Scientist: The target is the THUMP domain of tRNA sulfurtransferase from Aliivibrio salmonicida: NQVLTAVTHTPGIHHTLEVKQTAFADMHDIYEQCLEMNREIIEGKTFCVRVKRRGTHPFTSIELERYVGGGLNQAVESAKVKLKNPDVTVKFEVENEKLNLVIAR

The starting minibinder is: SEPSFATMAAVVGGKNVIIGAPDPDDLSGEAYEEWVEDLKKEFTPEQVKEILDQYREDLEEAAEEN

The predicted pose of the binder on its target:
Amino acid sequence: NQVLTAVTHTPGIHHTLEVKQTAFADMHDIYEQCLEMNREIIEGKTFCVRVKRRGTHPFTSIELERYVGGGLNQAVESAKVKLKNPDVTVKFEVENEKLNLVIAR
Amino acid sequence: SEPSFATMAAVVGGKNVIIGAPDPDDLSGEAYEEWVEDLKKEFTPEQVKEILDQYREDLEEAAEEN
């Protein structure tokens, strides 16, 4: 497990992100890691899962988004999914065999 | 280069579902069209319409909030 800092290049806004980089076995493992990191943060709040994927995998970005987003929604009964302006954005990237979990909002 | 996806809640065929949708903060016409084609593989035309209507409603609601 590694914590990395990344700089985003969003026009008009400049952010620094902390990322936990780890391995993953499958979509369920990604879900479990996301849940562990974010369970307490999303309780009683609205949230959205944001996913990027690079490389070739046995799943698509849409399948991964549904799996993790749906999983969090089911596991944390007090949390609600909201596409725009959520209280919490749960963000991660999958790059080949590596999972980058964004720690800071 | 790579599109991002975001979680959306919708009522499809009378059921509450969670689905991946194009990230509205990084939306392109190409990403939207690809998403619609993917939806057609899993959902009926009426269900696709329900999903697209929800996406538009969510974006319009956010614009009013901001």

Colleague: All structures and binding outcomes here are computed predictions, not measurements.

Scientist: Does A6S bring about stronger binding than the starting design has?

Colleague: No, predicted binding weakens. Alanine and serine alike, in the binder's first strand, only graze target C48, V49, R50, E65 and L83. Binder I18 gains contact with target G69, but binder D25 loses its salt bridge to target R50. A hydroxyl may be a poor fit here, with no hydrogen bond to repay shedding its water.

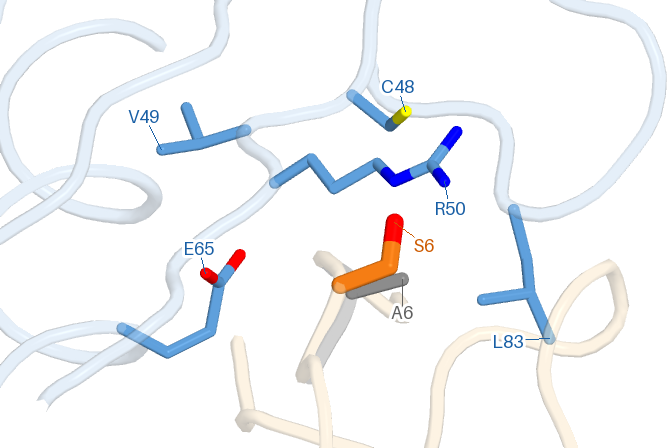
A6S beside target C48, V49, R50, E65 and L83, with the old side chain gray, the new one orange and target residues blue. Throughout, dashed lines are the polar contacts of just the one model drawn; some don't hold up in repeat predictions, and the text doesn't count them.

Scientist: In which direction does D23V push binding?

Colleague: Sharply downward, in the prediction. Binder D23, in a loop, lies against target R50 and forms a salt bridge with it. Valine cannot pair with that charge, which may be why the mutant has no reliable placement on the target.

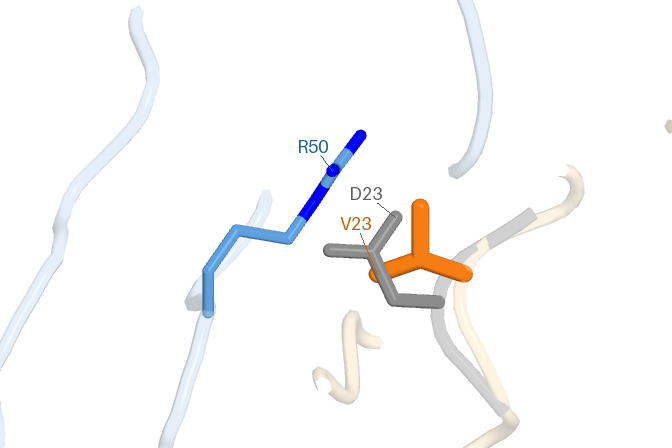
D23V overlaid on the earlier pose, with target R50.

Scientist: Is the D23Q mutant a weaker or stronger partner?

Colleague: Much weaker, the prediction suggests, and its binding mode is uncertain. Glutamine is polar but neutral, so polarity alone seems unable to replace the aspartate opposite target R50.

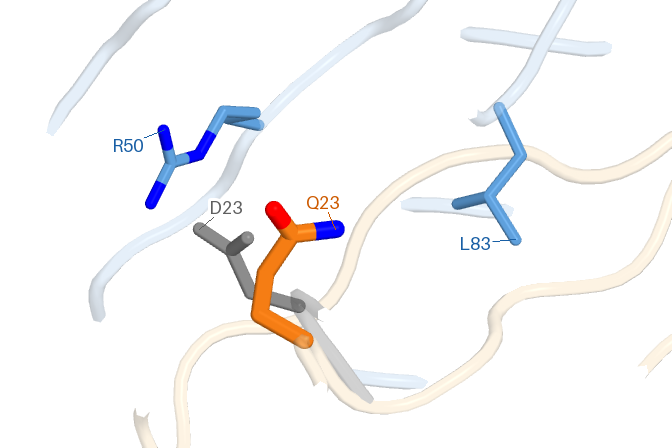
D23Q with target R50 and L83.

Scientist: I only have budget for mutants that improve binding. Does I19E qualify?

Colleague: It doesn't; computed binding falls steeply, and no trustworthy complex emerges. I19, in the binder's second strand, only brushes target R66, so its interface contacts don't explain this. Replacing a hydrophobic side chain with a charged one might disturb the binder's own fold.

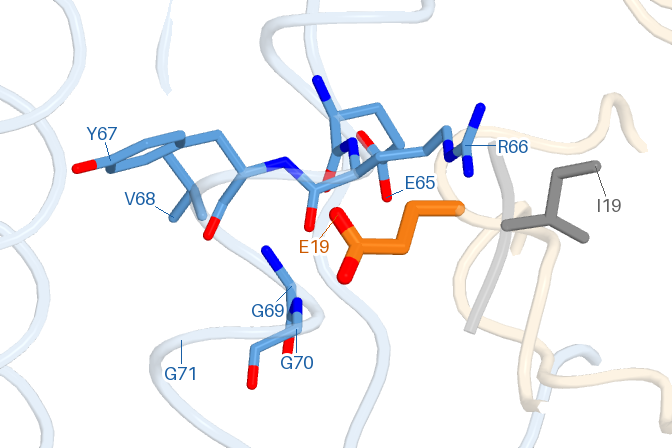
I19E overlaid on the earlier pose, with target E65 through G71.

Scientist: Does L59Q strengthen binding over the starting design?

Colleague: Yes, stronger binding is predicted. In the binder's second helix, leucine hardly reaches target L83, whereas glutamine rests against target K84. A polar amide plausibly suits the surroundings of that lysine better. This mutant becomes the current lead.

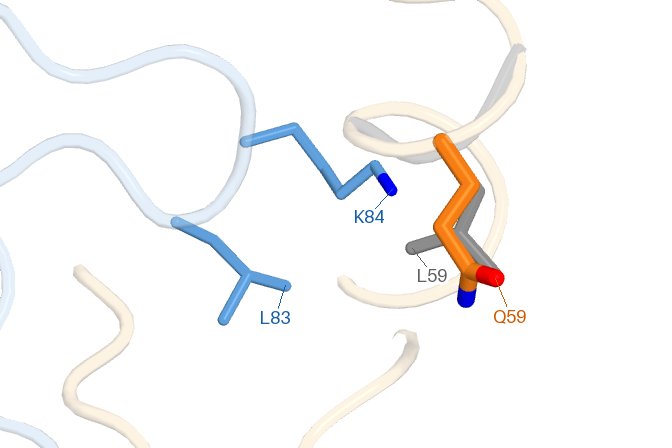
L59Q with target L83 and K84.

Scientist: Which way does A62V move binding from the current lead?

Colleague: Downward, as modelled. Either side chain, in the second helix, sits against target K84, so the added bulk finds no new partner. Meanwhile binder W35 loses contact with target I62, perhaps because the branched valine shifts how the binder sits.

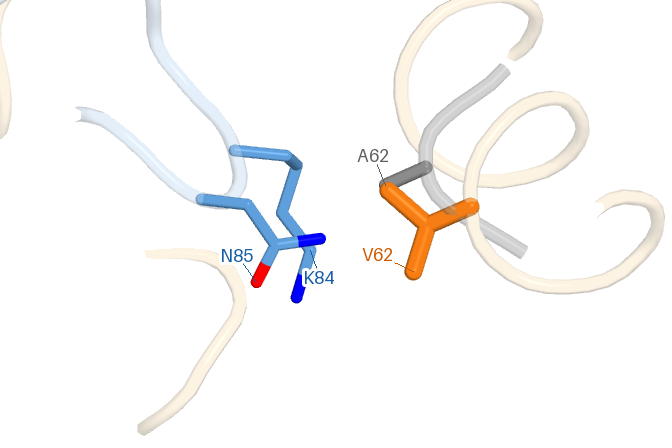
A62V with target K84 and N85.

Scientist: Does E2D make a weaker or stronger partner?

Colleague: Weaker, by prediction. Binder E2, in a loop, lies along target R53 and R54. The shorter aspartate gains a salt bridge to R54 but lets go of R53, and binder W35 parts from target I62. The new charge pair apparently doesn't make up for the shorter reach.

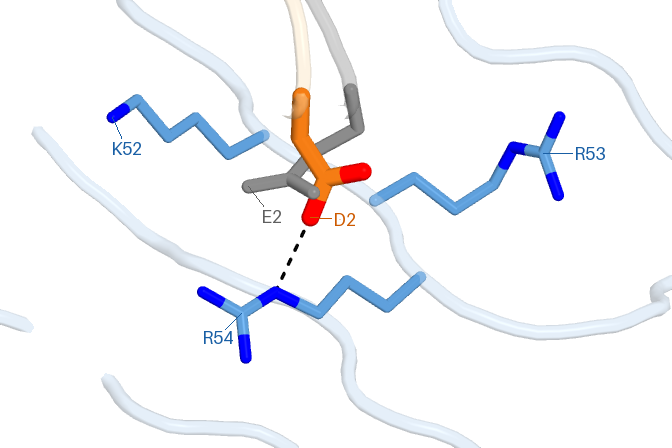
E2D with target K52, R53 and R54.

Scientist: Does A6S earn a place in my budget when made on the current lead?

Colleague: It doesn't; expected binding drops a long way. Alanine again lightly touches target C48, V49, R50, E65 and L83, but the serine mutant cannot be placed with confidence. Light contact evidently needn't mean that a position is free to vary.

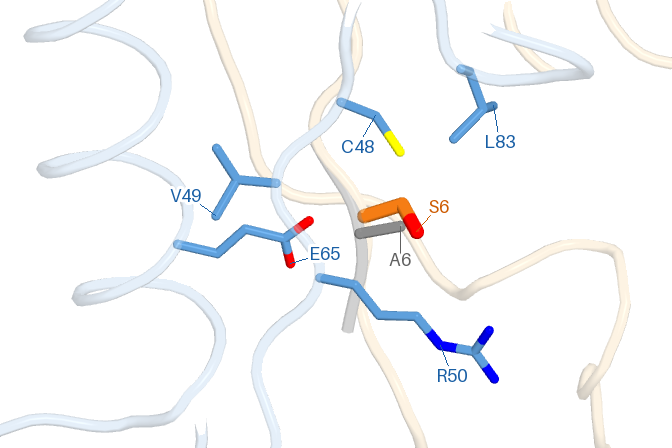
A6S in the L59Q background, with target C48, V49, R50, E65 and L83.

Scientist: Does D25L give stronger binding than the current lead has?

Colleague: No, predicted binding weakens greatly, leaving no dependable pose. Binder D25 reaches from its loop to form salt bridges with target R50 and K84. Leucine would put a greasy group between those positive charges, a likely cause of the loss.

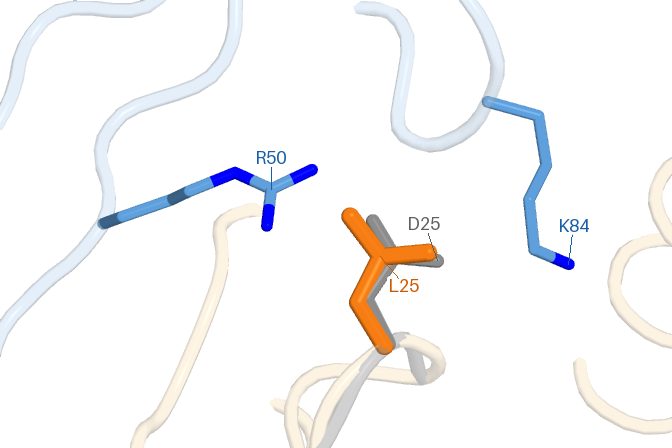
D25L with target R50 and K84.

Scientist: Where does F5R push binding?

Colleague: Far downward, in the model. F5, in the first strand, makes a backbone hydrogen bond with target V51 and nestles against target S61, I62 and E65. Arginine keeps only the E65 contact. Binder T7 also loses its contact with target C48 and its hydrogen bonds to E65, suggesting that the aromatic ring helps seat the whole strand.

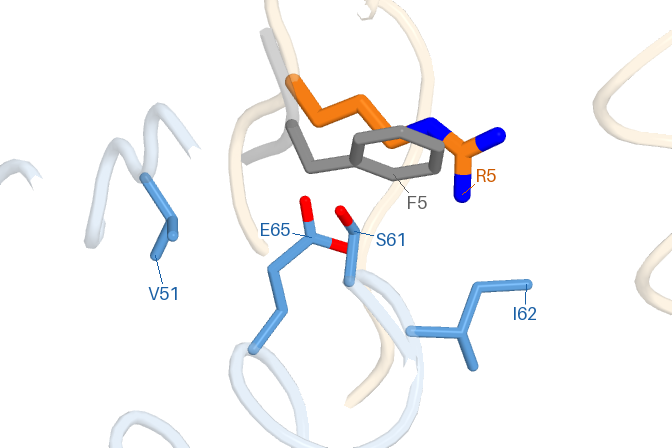
F5R with target V51, S61, I62 and E65.

Scientist: Is the D23E mutant a weaker or stronger partner?

Colleague: Far weaker, it appears from the prediction, with no convincing docked arrangement. Glutamate keeps the charge that pairs with target R50 but is longer. Taken with valine and glutamine, this implies that the site needs aspartate's length as well as its charge.

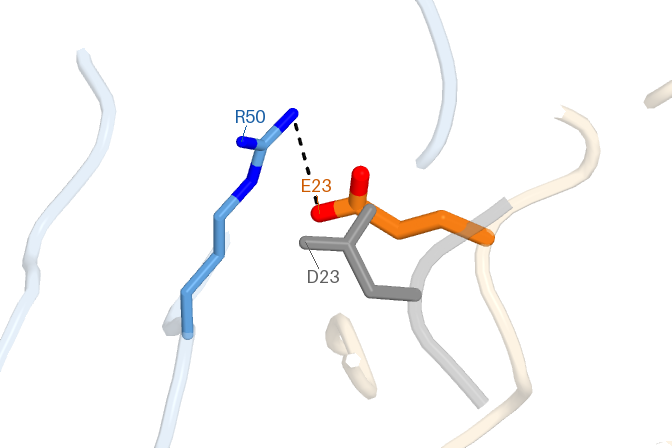
D23E with target R50.

Scientist: Does D58Q qualify for my budget?

Colleague: It qualifies; predicted binding goes up. In the second helix, aspartate presses against target L83, while glutamine only skims L83 and K84. Lighter contact doesn't itself explain a gain, but removing a charge from beside the leucine may help. The current lead now carries D58Q and L59Q.

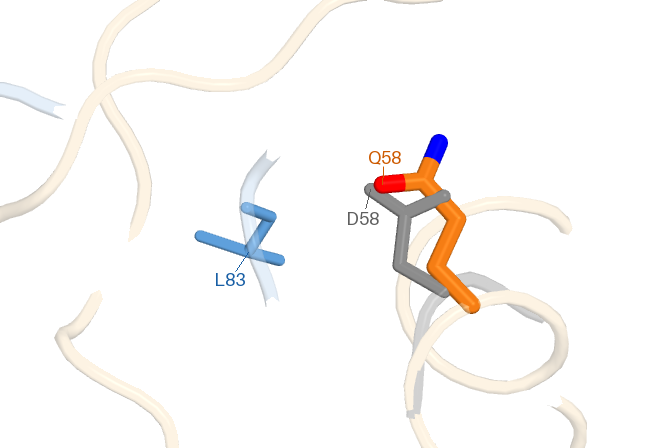
D58Q with target L83.

Scientist: Does E2D bring stronger binding on this new lead?

Colleague: No, modelled binding weakens. Both side chains lie against target R54, and aspartate again adds a salt bridge to it, but binder S4 loses its hydrogen bond to the backbone of target V51. In both backgrounds, the shorter acid may form its bridge at the expense of fit elsewhere.

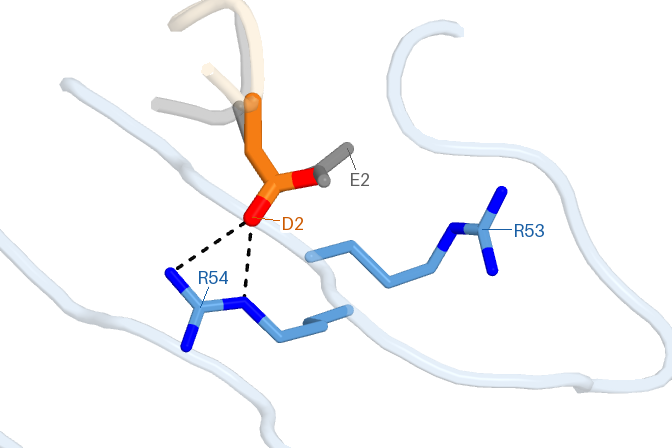
E2D with target R53 and R54.

Scientist: In which direction does E42V take binding?

Colleague: Steeply downward, as computed, and the mutant's position on the target is unresolved. E42, in the binder's first helix, forms a salt bridge with target R66. Valine removes the charge and is less suited to a helix, and either could contribute.

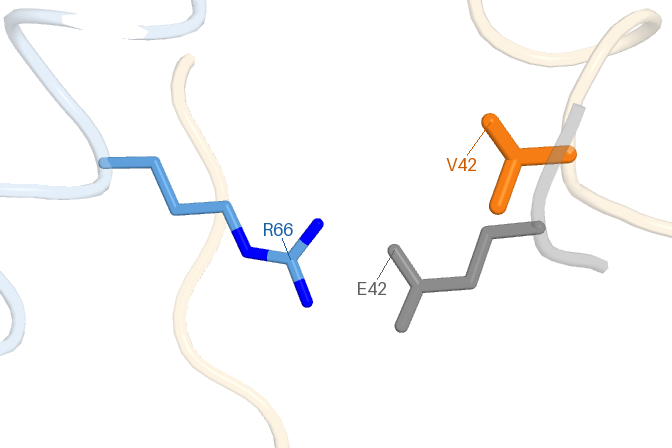
E42V with target R66.

Scientist: Is the Q58E mutant weaker or stronger than the current lead?

Colleague: Weaker, the prediction indicates. Glutamate sits closer against target L83 and K84 than glutamine does and hydrogen bonds to the L83 backbone, yet binder S4 loses its bond to target V51. Since glutamine outdoes both acids, position 58 seems to prefer a neutral side chain.

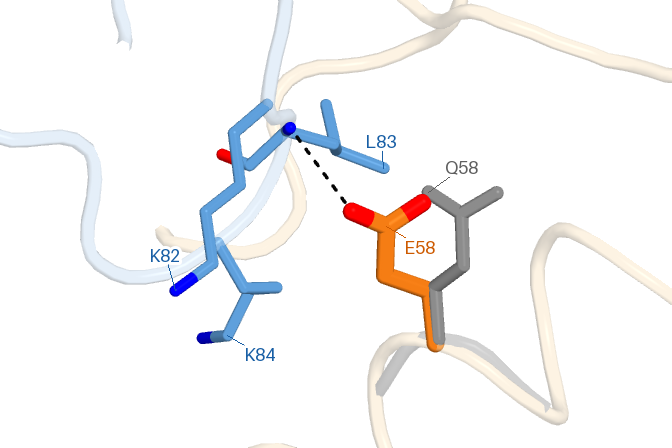
Q58E with target K82, L83 and K84.

Scientist: And does G20P meet my budget rule?

Colleague: It does; predicted binding rises. Glycine, in the second strand, scarcely meets target E65 and R66, whereas proline fits against both and against target I62. Binder D38 gains a salt bridge to R66, while binder I18 gives up its backbone hydrogen bond to that arginine. The ring probably fills a gap against the target helix and may stiffen the binder's backbone. This change is kept.

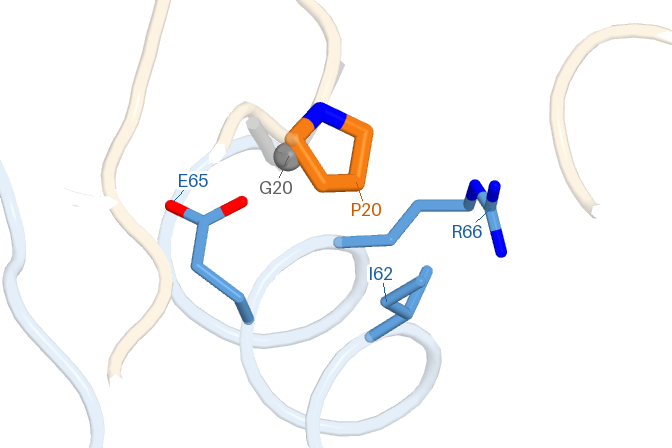
G20P with target I62, E65 and R66.

Scientist: Which design is best overall?

Colleague: The one combining G20P, D58Q and L59Q. It is predicted to bind far better than the start, with a confidently modelled interface: SEPSFATMAAVVGGKNVIIPAPDPDDLSGEAYEEWVEDLKKEFTPEQVKEILDQYREQQEEAAEEN

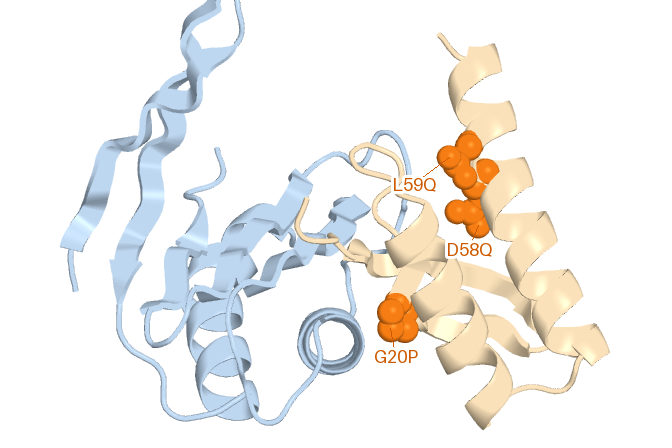
The final complex, with the target pale blue, the binder pale orange and the side chains changed by G20P, D58Q and L59Q as orange spheres.

Scientist: What does this target want from a binder?

Colleague: The predictions favor a strand that pairs with the backbone of target V49 and V51 through binder T7 and F5, with an aromatic ring at 5 and alanine at 6. They favor loop aspartates at binder 23 and 25 facing target R50, with D25 also reaching target K84, and the longer glutamate at binder 2.

Against the target helix, they favor proline at binder 20 and acidic side chains near target R66. Binder D38 supplies that salt bridge in the final design, though E42 does earlier and looks worth keeping. Around target V81, L83 and K84, binder M8, A9, I18, P24 and Y55 provide largely nonpolar contact, with neutral glutamines preferred at 58 and 59 and a small alanine at 62.

In the binder, the predictions argue against neutralizing the loop aspartates, lengthening D23, putting charge at 5, 19 or 58, or adding a hydroxyl at 6. They also caution against judging a change by a new salt bridge or hydrogen bond alone, because contacts elsewhere can be lost with it.